The target is the ligand-binding domain protein of an AsnC/Lrp transcription regulator from Methanocella: MYTSFVGLNIDINEEDNIEESLLRMDNVIEIYKMMQPFDLFIKVYADNIRILETTVEEIRKLNGIYKTYNFLAVQQKKGLK

The starting binder is an antibody Fv: VH: QVQLVQSGAEVKKPGSSVKVSCKASGGSVRILSISWVRQAPGQGLEWMGWIRRILGATNYAQKFQGRVIITADESSNTAYMELNSLKSEDTAVYYCAKELPILVEEGGKYYIVFGLIWGQGTMVTVSS VL: DIVLTQTPLSLPVSLGDQASISCRSSQSVVESNNYAYLHWYLQKPGQSPKLLIYKVSNRASGVPDRFSGSGSGTDFTLKISRVEAEDLGVYFCSQPGRGLSYTFGAGTKLELK

Co-folded model of the target and the binder:
């Protein structure tokens, strides 16, 4: 099981399109609208690392995403299940 | 690549229940959004509902609300659709399906669209 | 909810004919990217449905160029320039809805005269 947290800076005019795509993606399990430093902060979750990488790369390519910050988690120490 | 394999055909009496299984491979039913769709003989396709186990969420079409229960079992990697109080009109092929993201380039811009991939179908016959 | 109305429900053809199938949406699909998410599926006899055309006009992998999709707003069309035996079956349009729901047309059976 692999988790990445991904920060996204986006074109405000494309926000609805981007959010709709993220909402429908199976591997995107949490979406947060942020005050800073990102516009959106998402949790991506996958059974293997290649699915995780592919998901992040598909998101990076979406129209209206200016920049993507990928934070691969190595281990969850505490959290809700 | 995700594949969906369903349980075999069933013959049921009116008033009984049926529970159809959909085993996933190449992905976890914990994460996958699994939908159920049926097709009566000679009729069109009718969406019944979906489950996304990791979110603890289900959504049922209004026509089936109160009669359908969609579940997922992570240990067997299998989704289930249970339809209660069967009537002859419930005779149909029942499919499980999952959205497949497709990356599309149009005019130098990228979009994700979602098509469906389908299980092989399960015939359920309700006869008195 | 959106209703998709297909016409005709049955389309008898001879091999080599041109075929045209219509799908009308009861209202425009709400999309965040301003593109219609109307898809077409072909269900051959004894098989599960398979994606034929996605996003109005894009052919799925392996779909021959005799298939074309067009349309906008509420009116969409699937055309087959020369019907072959392998094209026989039921065609239906579909739109994803809000809440991950799906709407399907009633289907058009393409069959020999």
């Amino acid at each position: 099981m692999y988790t990445s947290f991904v920060g996204l800076n986006i074109d405000i005019n494309e926000e609805d399109n981007i959010e709709e795509s993220l909402l429908r993606m199976d591997n995107v399990i949490e979406i947060y609208k942020m005050m800073q430093p990102f516009d959106l902060f998402i949790k991506v979750y996958a059974d293997n690392i290649r699915i995780l990488e592919t998901t992040v790369e598909e998101i990076r390519k979406l129209n209206g995403i200016y920049k993507t910050y990928n934070f691969l988690a190595v281990q969850q120490k505490k959290g809700l299940k | 690549q995700v594949q969906l394999v369903q349980s075999g055909a069933e013959v049921k009496k009116p008033g009984s229940s049926v529970k159809v299984s959909c085993k996933a491979s190449g992905g976890s039913v914990r994460i996958l959004s699994i939908s159920w769709v049926r097709q009566a003989p000679g009729q069109g396709l009718e969406w019944m509902g979906w489950i996304r186990r990791i979110l603890g969420a289900t959504n049922y079409a209004q026509k089936f609300q109160g009669r359908v229960i969609i579940t997922a079992d992570e240990s067997s990697n299998t989704a289930y659709m249970e339809l209660n109080s069967l009537k002859s009109e419930d005779t149909a092929v029942y499919y499980c399906a999952k959205e497949l993201p497709i990356l599309v380039e149009e005019g130098g811009k990228y979009y994700i669209v979602f098509g469906l991939i389908w299980g092989q179908g399960t015939m359920v016959t309700v006869s008195s | 909810d959106i209703v998709l109305t297909q016409t005709p429900l049955s389309l008898p053809v001879s091999l080599g004919d041109q075929a045209s199938i219509s799908c009308r949406s009861s209202q425009s699909v709400v999309e965040s990217n301003n593109y219609a998410y109307l898809h077409w599926y072909l269900q051959k006899p004894g098989q599960s449905p398979k994606l034929l055309i996605y996003k109005v006009s894009n052919r799925a992998s392996g779909v021959p160029d005799r298939f074309s999709g067009s349309g906008s707003g509420t009116d969409f069309t699937l055309k087959i320039s020369r019907v072959e035996a392998e094209d026989l079956g039921v065609y239906f349009c579909s739109q994803p809805g809000r809440g991950l729901s799906y709407t399907f047309g009633a289907g058009t059976k393409l069959e020999l005269k």

The site spans a helix carrying D16, N17, E20 and R24, the stretch from M25 to I29, nearby Y45, and a patch from E58 to N63. Binder residues are marked VH or VL and numbered sequentially along each chain; unmarked residues are the target's. All structures and binding outcomes here are computed predictions, not measurements. Each design modifies the template, the best design so far.

## VH Y110R and F114M

VH Y110 lies against K61 and pairs backbones with N63, while VH F114 covers R24 and M25. What do VH Y110R and VH F114M do together?

Predicted binding weakens sharply, and no reliable pose remains. Losing two aromatic rings may undo CDR-H3's packing, though neither edit is tested alone.

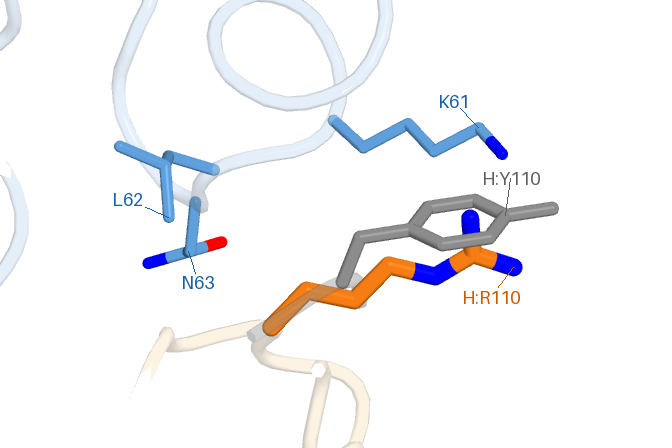
VH Y110R near K61, L62 and N63, with the old side chain gray, the new orange and target residues blue. Here and below, any dashes link polar atoms that lie close in one sampled model; the description keeps to bonds found in a majority of the models.

## VH L32E

VH L32, in CDR-H1, just grazes D26. How does VH L32E fare?

It is predicted to weaken binding, leaving the pose uncertain. The new carboxylate may repel D26.

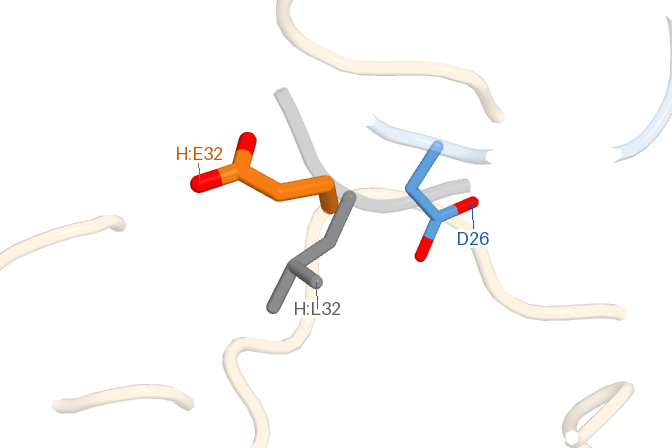
VH L32E beside D26.

## VL S32N and Y35W

In CDR-L1, VL S32 hydrogen-bonds to N17, and VL Y35 has no lasting contact. What follows from VL S32N with VL Y35W?

The pair is predicted to strengthen binding and becomes the template. VL N32 only brushes N17, but VL W35 rests on E20 and R24, VL N34 meets N17, and VH F114 reaches S21. The larger indole plausibly covers the helix better, though either edit could contribute.

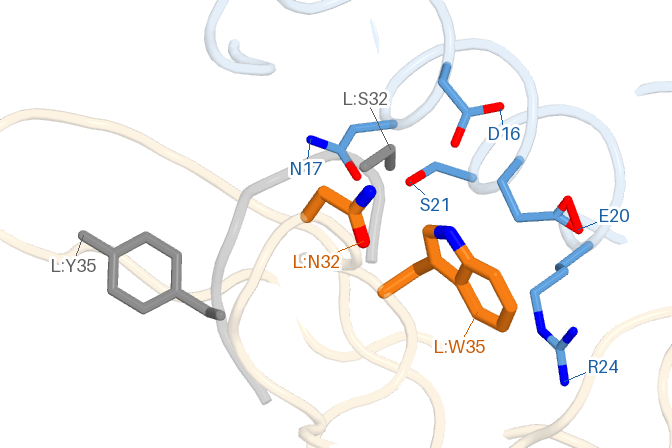
VL S32N and VL Y35W near N17, E20 and R24.

## VH E99R

VH E99, in CDR-H3, forms a salt bridge with R24. What if VH E99R reverses its charge?

Modelled binding is far weaker, with no dependable pose. An attraction probably becomes repulsion between two arginines.

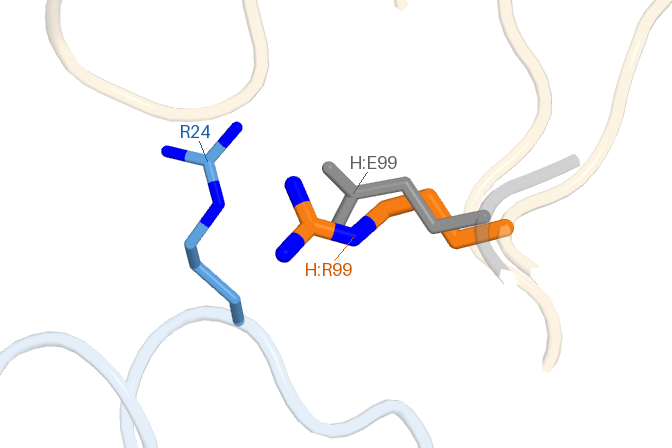
VH E99R beside R24, overlaid on the template's pose.

## VH E99R and I112L

VH I112 sits against M25 and L62. What happens when VH I112L accompanies VH E99R, opposite R24?

Again the prediction is much weaker binding and an unresolved pose. The charge reversal, damaging by itself, could explain this, so little is learned about the leucine.

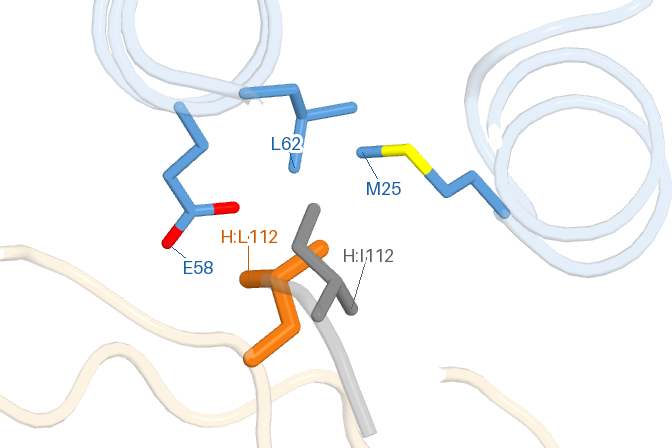
VH I112L near M25, E58 and L62, overlaid on the template's pose.

## VH I112V and VL N34T

VH I112 touches M25 and L62, and VL N34 hydrogen-bonds to N17 through a backbone group. How do VH I112V and VL N34T compare?

They are predicted to weaken binding. The shorter valine keeps L62 but loses M25, and the threonine has no persistent contact. Either loss could be responsible.

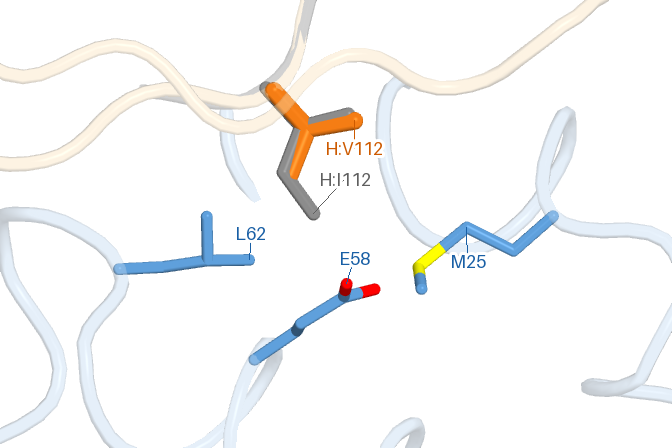
VH I112V near M25, E58 and L62.

## VH Y111G and VL S101D

VH Y111 leans on N63, and VL S101 in CDR-L3 skims R24. What comes of VH Y111G with VL S101D?

Computed binding weakens greatly. The glycine merely grazes L62, and the aspartate finds no stable partner. VL Y102 gains a hydrogen bond to R24 and VL N33 meets N17, but VL N34 loses N17 and VH F114 loses S21. Glycine may loosen CDR-H3, although the two effects cannot be separated.

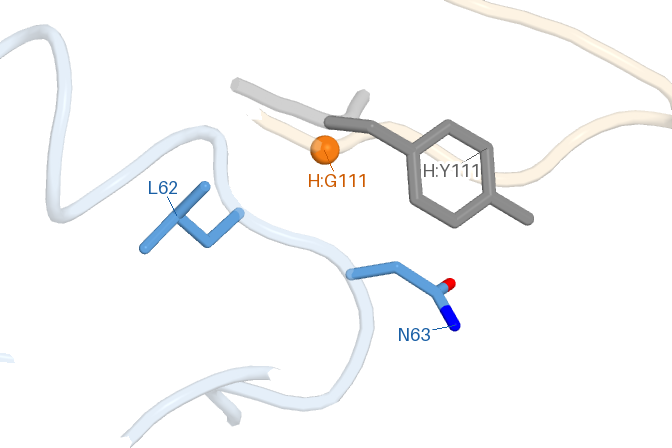
VH Y111G near L62 and N63.

## VH E99G and F114Y

VH E99 pairs with R24, and VH F114 contacts S21, R24 and M25. What about VH E99G plus VH F114Y?

This design is predicted to weaken binding severely and has no trustworthy pose. Glycine cannot form the salt bridge, and the added hydroxyl may fit poorly.

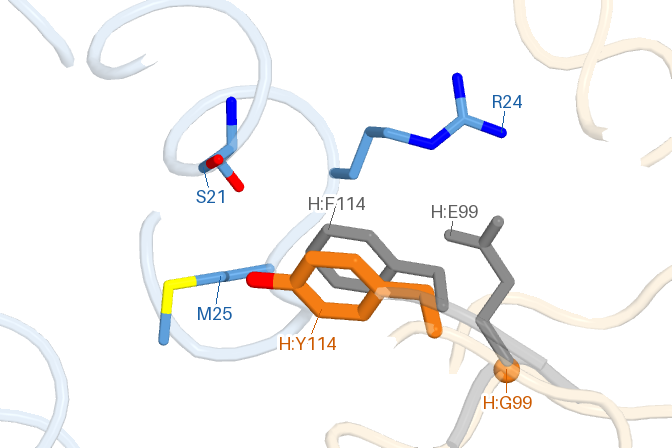
VH E99G and VH F114Y near S21, R24 and M25, overlaid on the template's pose.

## VH K109R and VL Y102R

VH K109 rests on N63, while VL Y102 lightly touches R24. What is the effect of VH K109R and VL Y102R?

Predicted binding falls steeply, and the pose is uncertain. Positive charge near R24 is one possible cause, and a bulkier group at N63 another.

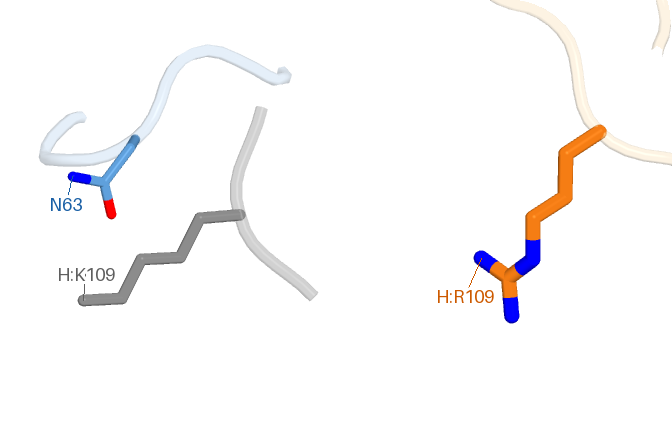
VH K109R beside N63, overlaid on the template's pose.

## VH L103R

VH L103, in CDR-H3, scarcely reaches E58 and K61. What does VH L103R change?

It is predicted to strengthen binding and joins the template. The arginine lies against E58 and forms a salt bridge, the likely source of the gain. VH Y110 also picks up L62, while VH Y111 leaves N63.

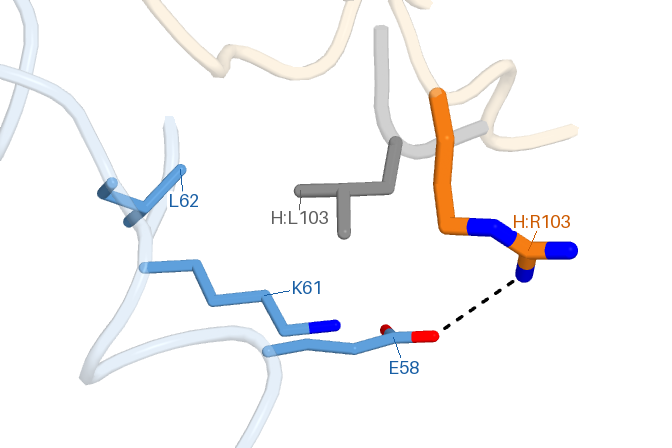
VH L103R near E58, K61 and L62.

## VH L55F and F114L

VH L55 in CDR-H2 contacts I29, and VH F114 lies on R24. How does the site take VH L55F with VH F114L?

Binding is predicted to weaken greatly, with no clear pose. Phenylalanine may crowd I29, or leucine may cover R24 less well than a flat ring.

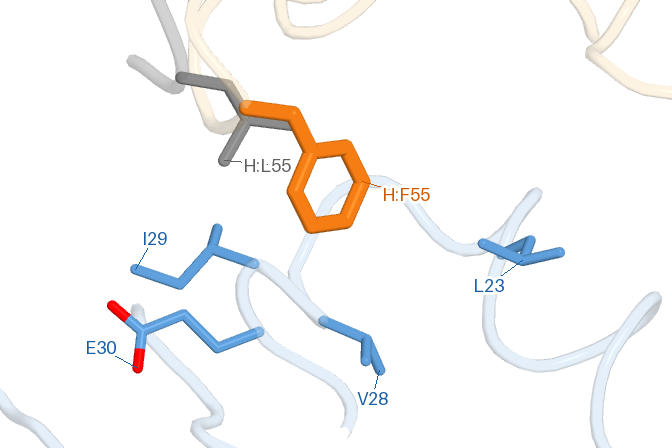
VH L55F near V28 and I29, overlaid on the template's pose.

## VH L32R

VH L32 still sits at the edge of D26. What does VH L32R do there?

Modelled binding becomes much weaker. The arginine contacts D26 and hydrogen-bonds to N27, but neighbouring VH I31 loses D26, N27 and Y45. Since both charges fare worse here, leucine may help hold CDR-H1 in shape.

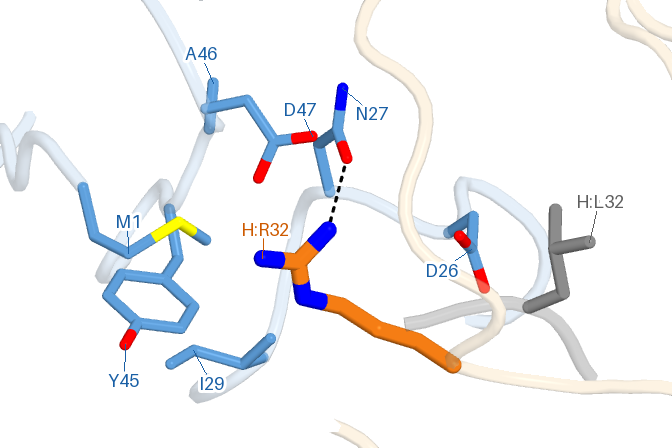
VH L32R near D26, N27 and Y45.

## VL W35I

VL W35 now hydrogen-bonds to D16 and rests on E20. Where does VL W35I lead?

It is predicted to weaken binding. Isoleucine only brushes N17, probably because it lacks the indole's reach and hydrogen-bond donor.

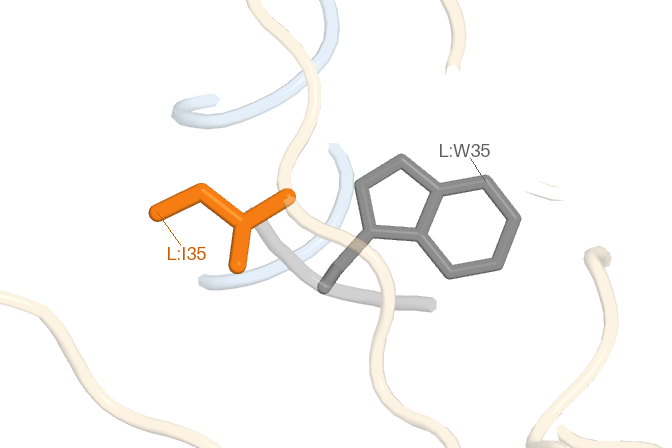
VL W35I, with the template overlaid on the new pose.

## VL L100F

VL L100, in CDR-L3, sits against R24. How does VL L100F compare?

Predicted binding is about the same, so the template stays. Phenylalanine keeps R24 and adds L23, an extra contact that brings no evident benefit.

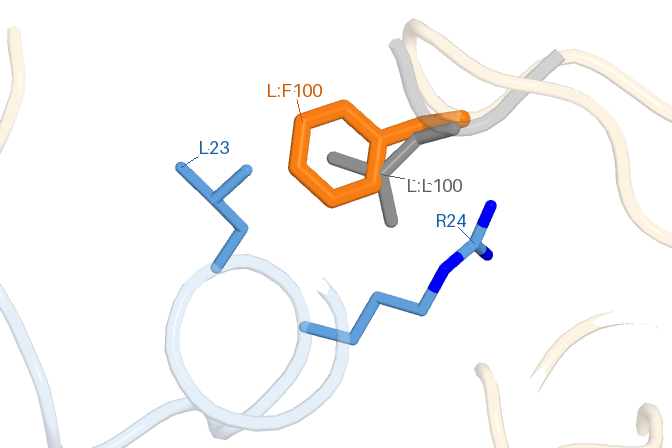
VL L100F near L23 and R24.

## VL N32S and N33S

VL N32 has a backbone hydrogen bond with N17, which VL N33 grazes. What results from VL N32S and VL N33S?

Computed binding hardly changes, and the template is kept. Both contacts persist, suggesting they depend little on these side chains.

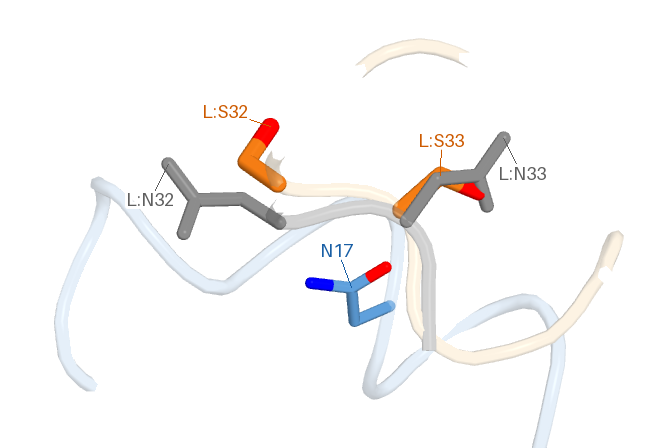
VL N32S and VL N33S beside N17.

## VH R52L

VH R52, in CDR-H2, hydrogen-bonds to the backbone of L23, M25, D26 and V28. What happens with VH R52L?

The edit is predicted to weaken binding drastically, and no credible pose emerges. Leucine's side chain cannot donate hydrogen bonds, so an anchor is probably lost.

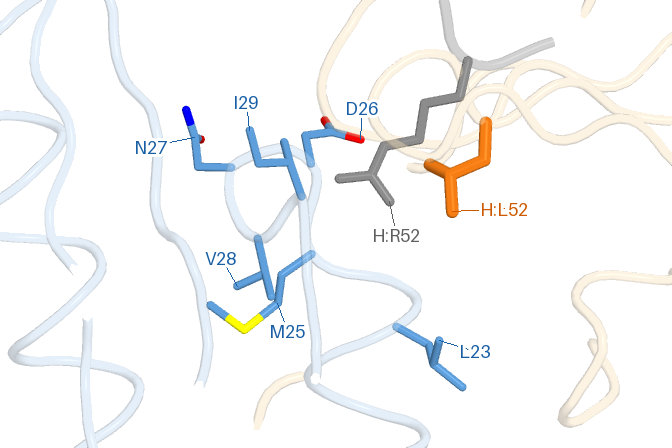
VH R52L near L23, M25, D26 and V28, overlaid on the template's pose.

## VH R30Q

VH R30, in CDR-H1, lies against Y45 and hydrogen-bonds to it. How does VH R30Q fare?

Predicted binding weakens. The shorter glutamine only skims D47, VH S33 loses its backbone bond with D26, and VH R52 stops packing there. These losses apparently outweigh a new contact between VL R98 and E20.

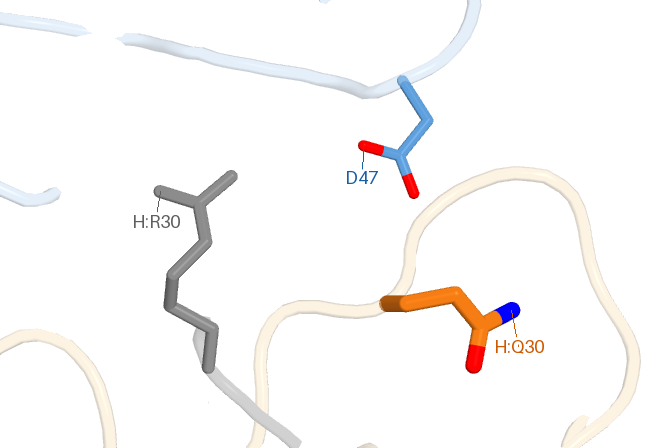
VH R30Q near D47, with the template overlaid on the new pose.

## VH I112L and VL N33S

VH I112 contacts M25 and L62, and VL N33 brushes N17. What do VH I112L and VL N33S yield?

Together they are predicted to strengthen binding, and both enter the template. Their contacts are unchanged and do not explain the gain. Leucine may fit the hydrophobic patch better, but no design isolates it.

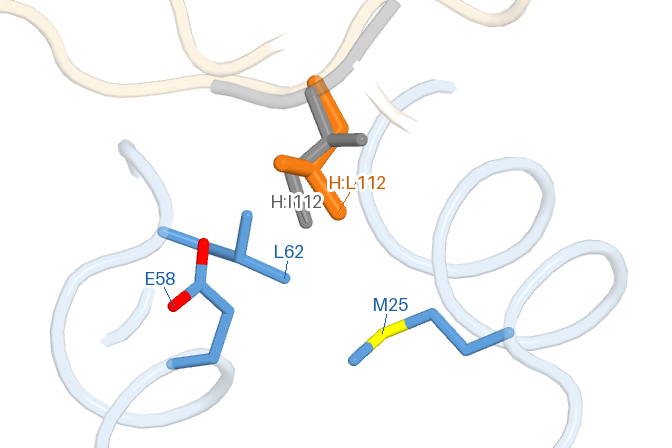
VH I112L near M25, E58 and L62.

## What the target wants

The best design, predicted to bind far more strongly than the start, carries VH L103R, VH I112L, VL S32N, VL N33S and VL Y35W: VH: QVQLVQSGAEVKKPGSSVKVSCKASGGSVRILSISWVRQAPGQGLEWMGWIRRILGATNYAQKFQGRVIITADESSNTAYMELNSLKSEDTAVYYCAKELPIRVEEGGKYYLVFGLIWGQGTMVTVSS VL: DIVLTQTPLSLPVSLGDQASISCRSSQSVVENSNWAYLHWYLQKPGQSPKLLIYKVSNRASGVPDRFSGSGSGTDFTLKISRVEAEDLGVYFCSQPGRGLSYTFGAGTKLELK

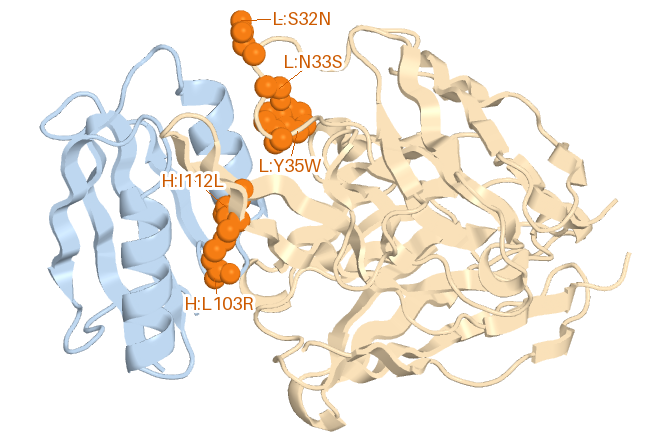
The final complex, with the target pale blue, the binder pale orange and changed side chains as orange spheres.

The predictions favor matched charges: acidic VH E99 at R24 and basic VH R103 at E58, with VH R52 donating hydrogen bonds to the backbone around D26. The final model also pairs VH K98 with D26 and VL R98 with D16 and E20, though neither position is edited.

They also favor an indole at VL 35 beside D16 and E20, arginine at VH 30, and an aliphatic side chain larger than valine at VH 112 against M25 and L62. The aromatics at VH 110, 111 and 114 seem worth keeping, on evidence from paired edits only. VL 32 and 33 accept serine or asparagine, and VL 100 accepts leucine or phenylalanine.

The predictions argue against positive charge facing R24, either charge at VH 32, and new contacts gained at the cost of a neighbour's packing.